The target is the regulatory protein RecX from Acinetobacter.

Target sequence: VKQLVEELSEQNYQSDQRVAEQMLASQIRKGKGPKRIQQALKTKQIENDLIADEIQEIDWVEQAYQLRVKKFGEAVEKDPKLKAKQIRFLQYRGFDLDVILKAIQRKLD

Starting minibinder sequence: SLSPDEILEAMMAYVERLAKNGKISEEQLNEAYKVFFEANRQGVSAEELAEVFEKVKKELEAQ

Co-folded model of the target and the binder:
């Protein structure tokens, strides 16, 4: 009985790990930042610790930059009103402000 | 009266002008942005945001 309970617990952990990794990949494809991904895991009652190392290894500045370029164009925005719009959009997508500020100033070449 | 978003945009324009004119560094500009957007995210009133703006102006002018 004790050994069977341990086996079932390990199977559940590996299943949750697989789901968390699939959610990470899917949310990145959708242009979501780490806060949105962590919230999605919490909603599914999956522990964020399962992919904490993977989230930490992702270049979130690059992800935010690619999303900025896709949604707003390649040129660095100079107008404060439009720049604020970009910052708020990226905050909504779940990126941290330090990441966002680097991403909105990144130039081509 | 100005909305919080309008005050935020005015705050950004002010610090960007200082940076463009060489009065503050890029690091100081980014720190001001962090202060402005964190206060805005927390949902402070327009009056409170204007007070944040005045504090930041005073600090940047006093350096």
């Amino acid at each position: 009985v004790k050994q069977l309970v341990e086996e079932l617990s390990e199977q559940n952990y590996q299943s949750d790990q697989r789901v968390a990794e699939q959610m990470l990949a899917s949310q990145i494809r959708k242009g979501k930042g780490p806060k949105r991904i962590q919230q999605a895991l919490k909603t599914k009652q999956i522990e964020n610790d399962l992919i904490a190392d993977e989230i930490q290894e992702i270049d979130w500045v690059e992800q935010a930059y690619q999303l900025r370029v896709k949604k707003f164009g390649e040129a660095v925005e100079k107008d404060p009103k439009l720049k604020a719009k970009q910052i708020r959009f990226l905050q909504y997508r779940g990126f941290d402000l330090d990441v966002i500020l680097k991403a909105i100033q990144r130039k081509l070449d | 009266s100005l909305s919080p978003d309008e005050i935020l945009e005015a705050m950004m324009a002010y610090v960007e002008r200082l940076a463009k004119n060489g009065k503050i560094s890029e690091e100081q500009l980014n720190e001001a942005y962090k202060v402005f957007f964190e206060a805005n995210r927390q949902g402070v009133s327009a009056e409170e945001l204007a007070e944040v703006f005045e504090k930041v102006k005073k600090e940047l002018e006093a350096q």

Every judgment of binding here derives from a predicted interface, so structures and outcomes alike are computed rather than measured.

## Design 1: Glu9, Glu16 and Lys34

The binder receives isoleucine in place of Glu9 and tyrosine in place of Glu16 on helix 1, and arginine in place of Lys34 on helix 2. Originally, Glu9 rests against target Lys81, Glu16 forms a salt bridge with target Lys83, and Lys34 lies across target Leu97 and Leu101 while pairing with target Asp98.

The variant underperforms the starting sequence in silico, which remains the working design. No reliable binding geometry emerges. Removing two acidic groups beside target lysines may be responsible, although the substitutions cannot be separated.

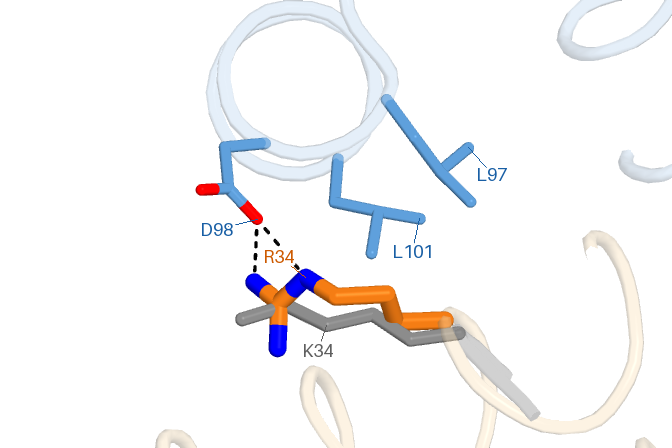
Arginine in place of binder Lys34 near target Leu97, Asp98 and Leu101, with the old side chain gray, the new one orange and target residues blue. In every panel, a dashed line is a polar contact in that particular model; a bond that most other predictions lack is treated as absent in the text.

## Design 2: Glu26

Arginine is put in place of Glu26, a residue of binder helix 2 with no consistent target contact. Predicted affinity is essentially unchanged, and the substitution is not kept. The arginine only grazes target Gln105, suggesting that this position is too peripheral for a charge reversal to matter.

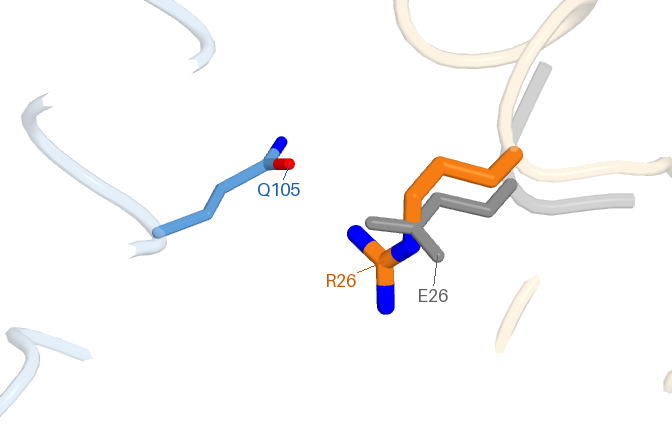
Arginine in place of binder Glu26, with target Gln105.

## Design 3: Asp5, Leu8 and Arg41

This binder has valine in place of Asp5, glutamate in place of Leu8 and threonine in place of Arg41. On helix 1, Asp5 and Leu8 both brush target Arg88, while Arg41 on helix 2 sits near the similarly charged target Lys35.

The calculation has no clear preference, so the working design stands. Val5 now meets target Arg88, Glu8 contacts target Ala84, and binder Glu8 and Glu9 both form salt bridges with that arginine. Thr41 hydrogen-bonds to target Gln91. These gains may be offset elsewhere, since binder Lys34 loses its bridge to target Asp98 and binder Phe37 parts from target Ala84 and Ile87.

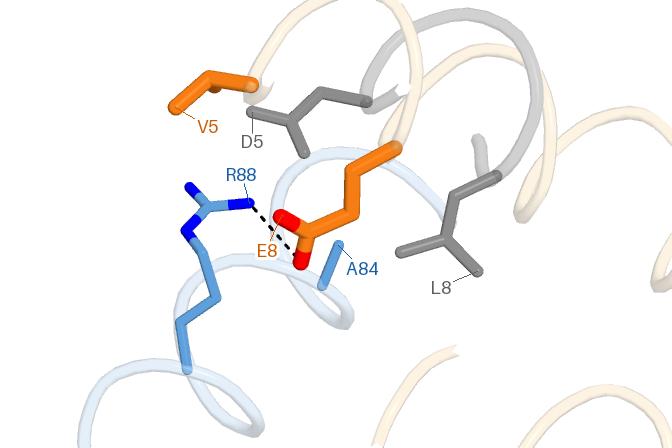
Glutamate in place of binder Leu8 and valine in place of Asp5, with target Ala84 and Arg88.

## Design 4: Glu16

Lysine in place of Glu16 reverses the charge of the helix 1 residue that pairs with target Lys83. Predicted affinity falls steeply, and the binder cannot be placed with confidence. The likely cause is that an attraction has become a repulsion between two lysines.

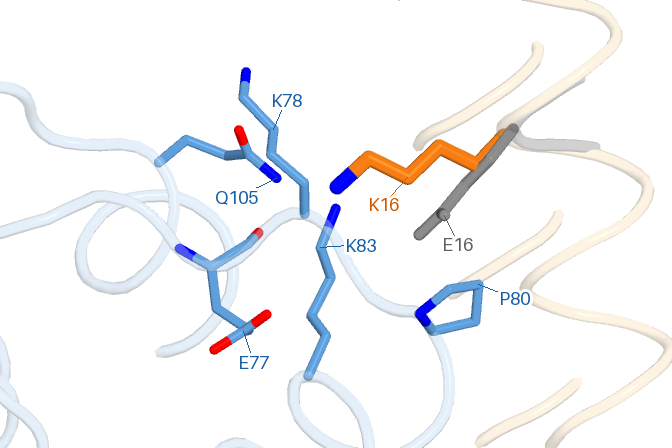
Lysine in place of binder Glu16, overlaid on the earlier pose, with target residues including Lys78, Pro80 and Lys83.

## Design 5: Leu8

Helix 1 takes phenylalanine in place of Leu8, which only just reaches target Arg88. The variant performs on a par with the working design in silico and is not adopted. The ring lies against target Ile87 and Arg88, and binder Phe37 gains contact with target Gln91. However, binder Met12 leaves target Pro80 and Lys83, and the bridge from binder Lys34 to target Asp98 breaks, so the added bulk appears to trade some contacts for others.

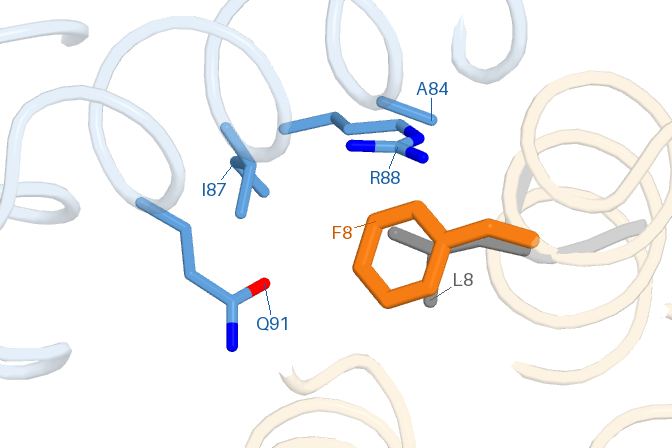
Phenylalanine in place of binder Leu8, with the old binder overlaid on the new pose, near target Ala84, Ile87, Arg88 and Gln91.

## Design 6: Tyr33

Valine is introduced in place of Tyr33, which leans from binder helix 2 onto target Lys83 and Leu101. Predicted affinity holds roughly level, and tyrosine is retained. The valine touches only target Leu101, and the binder adopts a different pose, which may compensate for the missing ring.

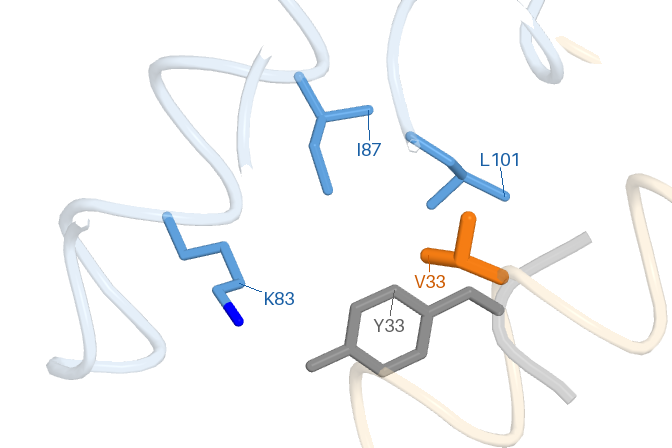
Valine in place of binder Tyr33, with target Lys83, Ile87 and Leu101.

## Design 7: Met12

The substitution is histidine in place of Met12, a helix 1 residue that nestles against target Pro80, Lys83 and Ala84. It is strongly disfavored by the calculation, which yields no dependable complex. A rigid, polar ring plausibly suits this largely nonpolar patch less well than an aliphatic side chain.

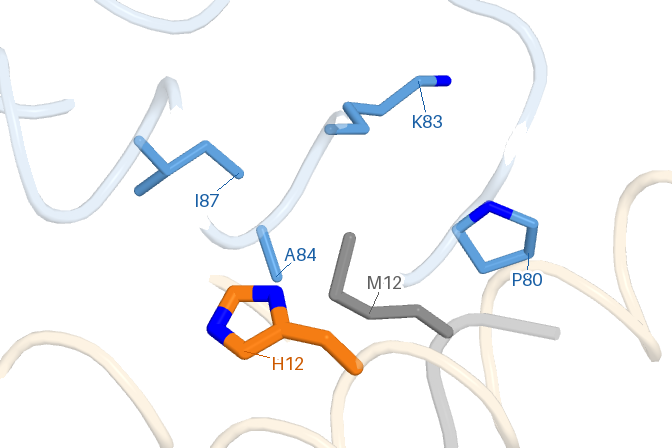
Histidine in place of binder Met12, with target Pro80, Lys83, Ala84 and Ile87.

## Design 8: Asp5, Glu9 and Phe37

Here the binder carries glutamate in place of Asp5, leucine in place of Glu9 and isoleucine in place of Phe37. Beforehand, Asp5 skims target Arg88, Glu9 meets target Lys81, and Phe37 on helix 2 covers target Ala84, Ile87 and Leu97.

The combination underperforms by a wide margin in silico, and its placement is uncertain. Loss of the aromatic ring from a hydrophobic surface is a reasonable suspect, but the helix 1 substitutions may also contribute.

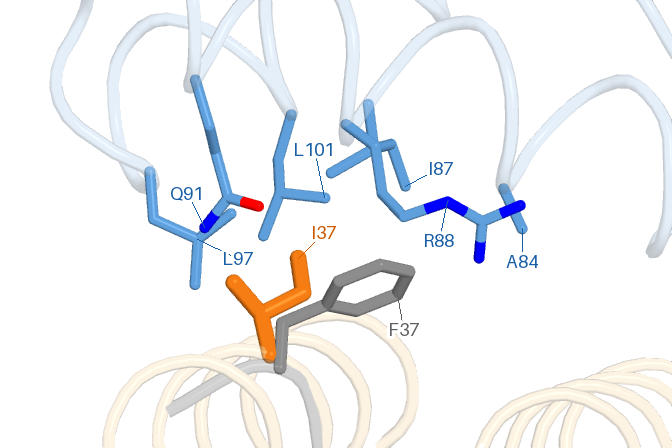
Isoleucine in place of binder Phe37, overlaid on the earlier pose, with target residues including Ala84, Ile87 and Leu97.

## Design 9: Tyr33

Leucine in place of Tyr33 alters the helix 2 contact with target Lys83 and Leu101. Predicted affinity falls, and no trustworthy pose is found. Losing the ring cannot be the whole explanation, because valine is tolerated here, and the contacts do not account for the difference.

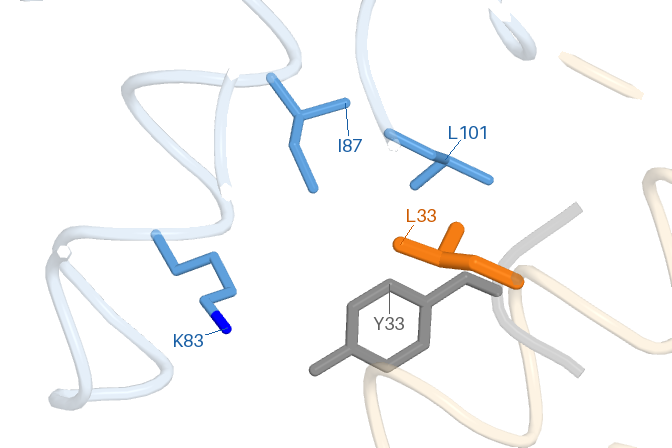
Leucine in place of binder Tyr33, with target Lys83, Ile87 and Leu101.

## Design 10: Met12

Helix 1 receives valine in place of Met12, whose side chain spans target Pro80, Lys83 and Ala84. The variant outperforms the working design in silico and replaces it.

Val12 keeps only the contact with target Pro80, but binder Leu8 now settles against target Arg88, and binder Phe37 gains a backbone hydrogen bond with target Gln91. A compact nonpolar residue may let both helices seat better, which would also fit the poor result with histidine.

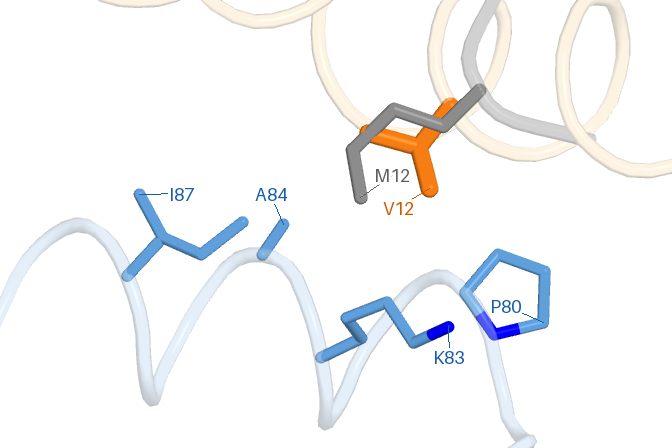
Valine in place of binder Met12, with target Pro80, Lys83, Ala84 and Ile87.

## Design 11: Phe37

Leucine is put in place of binder Phe37, which now touches target Ala84, Ile87, Arg88 and Leu97 and makes the backbone hydrogen bond with target Gln91. The calculation heavily disfavors the change and leaves the binding geometry unresolved. Since leucine is also hydrophobic, the size and flat shape of the ring probably matter.

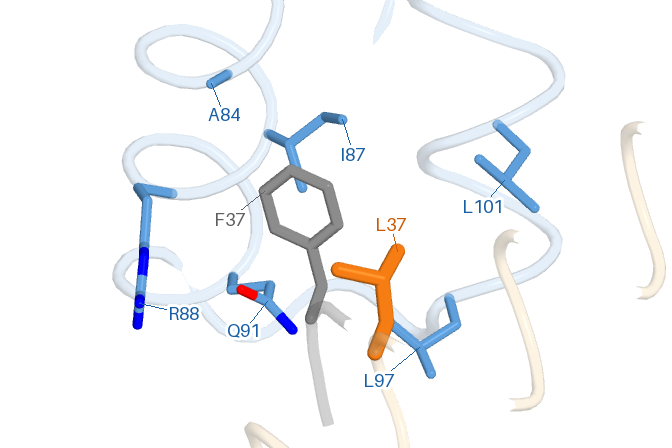
Leucine in place of binder Phe37, with target residues including Ala84, Ile87, Arg88 and Leu97.

## Design 12: Gln28

On helix 2, leucine stands in place of Gln28, which has no persistent contact with the target. Predicted affinity scarcely moves, and the working design is unchanged. The leucine makes no lasting contact either, which presumably explains its neutrality.

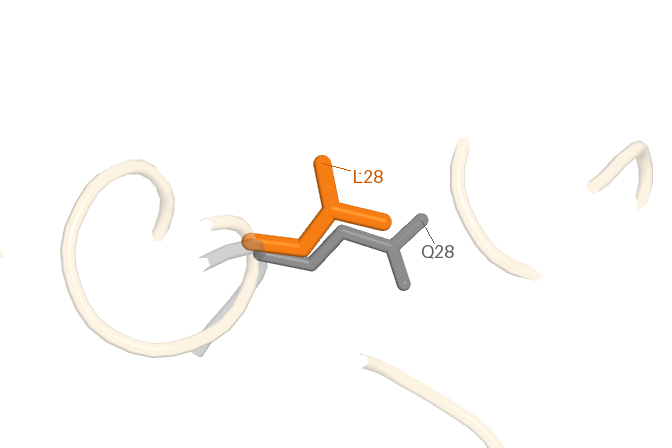
Leucine in place of binder Gln28, with no target residue near enough to be drawn.

## Design 13: Ala13, Tyr33 and Phe37

The binder takes lysine in place of Ala13, glutamate in place of Tyr33 and arginine in place of Phe37. In the working design, Ala13 on helix 1 abuts target Pro80, Tyr33 lies on target Ile87 and Leu101, and Phe37 occupies the patch around target Ala84, Ile87 and Leu97.

Predicted affinity falls sharply, with no well-defined complex. All three substitutions bring charge to nonpolar contacts, where shedding water is likely to be costly, although none can be blamed individually.

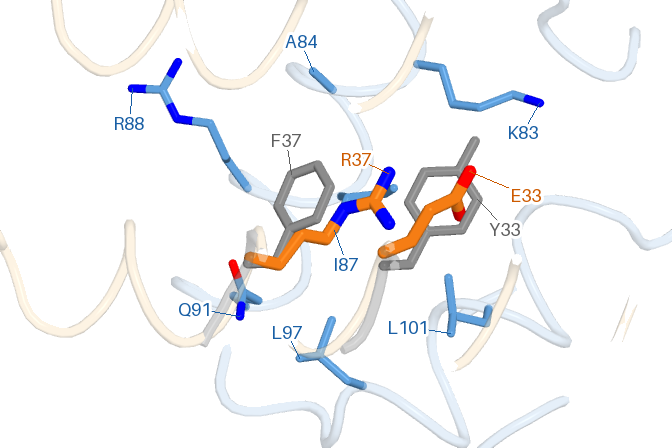
Arginine in place of binder Phe37 and glutamate in place of Tyr33, overlaid on the earlier pose, with target residues including Ile87, Leu97 and Leu101.

## Design 14: Glu16

Aspartate in place of Glu16 shortens the helix 1 side chain that bridges to target Lys83. The calculation favors this substitution, and it joins Val12 in the working design.

The salt bridge persists, while binder Tyr33 now rests against the same lysine and hydrogen-bonds to it. The shorter acid may hold target Lys83 where both binder residues can engage it. Together with the result for lysine, this suggests that position 16 is sensitive to both charge and reach.

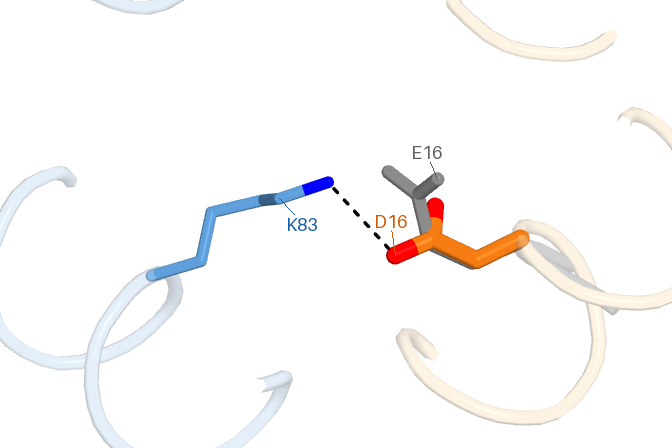
Aspartate in place of binder Glu16, with target Lys83.

## Design 15: Phe37

Leucine in place of Phe37 is now tested in the binder carrying Asp16, where the phenylalanine still contacts target Ala84, Ile87, Arg88, Gln91 and Leu97. The variant greatly underperforms in silico and lacks a credible pose. The added contacts at target Lys83 apparently cannot make up for the ring.

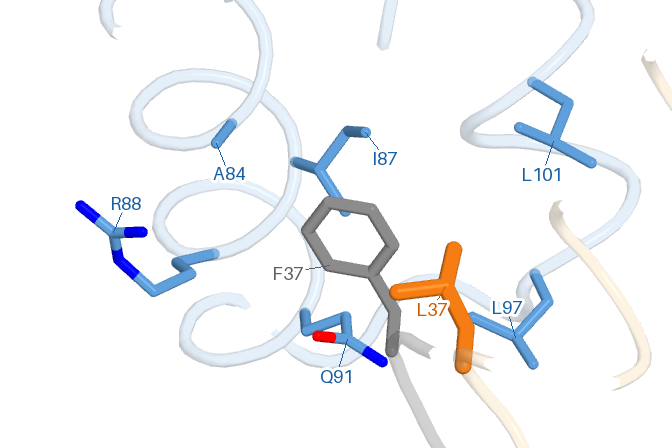
Leucine in place of binder Phe37, with target residues including Ile87, Gln91 and Leu97.

## Design 16: Leu8, Val12 and Lys34

This binder combines threonine in place of Leu8, phenylalanine in place of Val12 and leucine in place of Lys34. Of the outgoing residues, Leu8 touches target Arg88, Val12 touches target Pro80, and Lys34 runs along target Leu97, Asp98 and Leu101.

The set is strongly disfavored by the calculation, and its contacts cannot be reliably assigned. Crowding at position 12 would agree with the earlier preference for valine, but the effects of the other two substitutions are unknown.

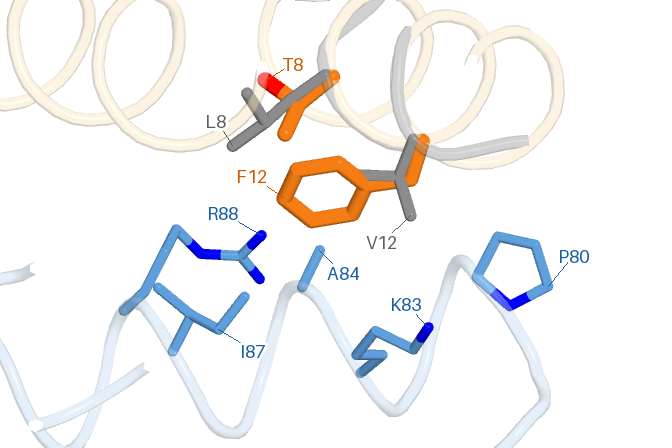
Phenylalanine in place of binder Val12 and threonine in place of Leu8, overlaid on the earlier pose, with target residues including Pro80 and Arg88.

## Design 17: Leu2, Glu38 and Arg41

The binder receives proline in place of Leu2, arginine in place of Glu38 and alanine in place of Arg41. Leu2 lies in a loop without stable target contact. On helix 2, Glu38 lightly brushes target Gln91 and Leu97, and Arg41 is close to target Lys35.

Predicted affinity rises, and all three substitutions enter the working design. Arg38 lies against target Leu97, Ala41 just reaches target Gln91, and Pro2 makes no regular contact. Better packing and relief of the repulsion with target Lys35 are both plausible, but neither is isolated.

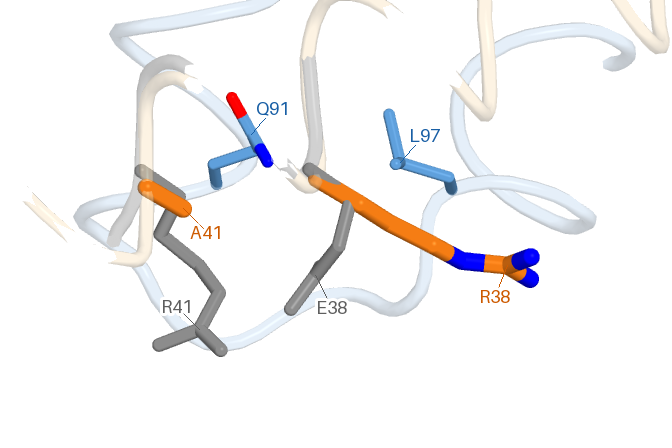
Arginine in place of binder Glu38 and alanine in place of Arg41, with target Gln91 and Leu97.

## Design 18: Glu26, Val35 and Glu51

Helix 2 takes arginine in place of Glu26 and proline in place of Val35, and helix 3 takes alanine in place of Glu51. Glu26 grazes target Gln105, whereas the other two have no sustained target contact.

There is a large fall in predicted affinity, and the substitutions are discarded. No convincing pose is obtained. Proline lacks the backbone amide hydrogen that a helix needs and may distort the segment bearing binder Tyr33 and Phe37. Arg26, neutral alone in an earlier background, seems a less likely cause.

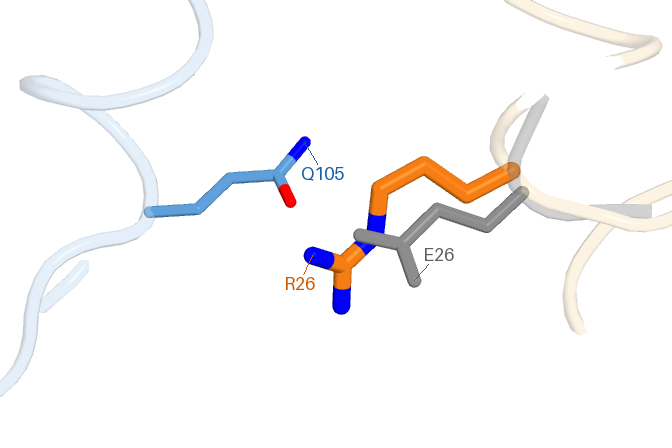
Arginine in place of binder Glu26, overlaid on the earlier pose, with target Gln105.

## What the predictions favor

Design 17 is the best overall and far outperforms the starting binder in silico. It carries the new residues Pro2, Val12, Asp16, Arg38 and Ala41, and its interface is predicted with confidence.

Final sequence: SPSPDEILEAMVAYVDRLAKNGKISEEQLNEAYKVFFRANAQGVSAEELAEVFEKVKKELEAQ

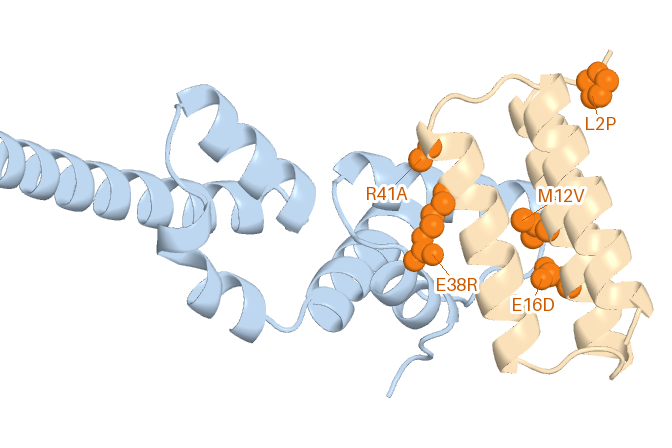
The whole final complex, with the target pale blue, the binder pale orange and side chains that differ from the start as orange spheres.

The predictions favor a binder that covers the hydrophobic surface of target Ala84, Ile87, Leu97 and Leu101 and complements the charges around it. On binder helix 2, position 37 calls for phenylalanine, since even leucine is strongly disfavored. Tyrosine suits position 33, covering target Ile87 and Leu101 while hydrogen-bonding to target Lys83, although valine is tolerated in another pose. On helix 1, position 12 prefers a compact nonpolar residue against target Pro80, and position 16 an acid facing target Lys83, with aspartate ahead of glutamate.

At the margins of the final model, binder Asp5 pairs with target Arg88 and binder Lys34 with target Asp98. Binder Arg38 and Ala41 are supported only as a group with Pro2. The calculations argue against a positive charge at binder position 16 and histidine at 12. With less certainty, they also argue against bulk at 12, charges on the nonpolar contacts and proline within helix 2. Extra contacts from position 8 bring no predicted gain when others are lost in exchange.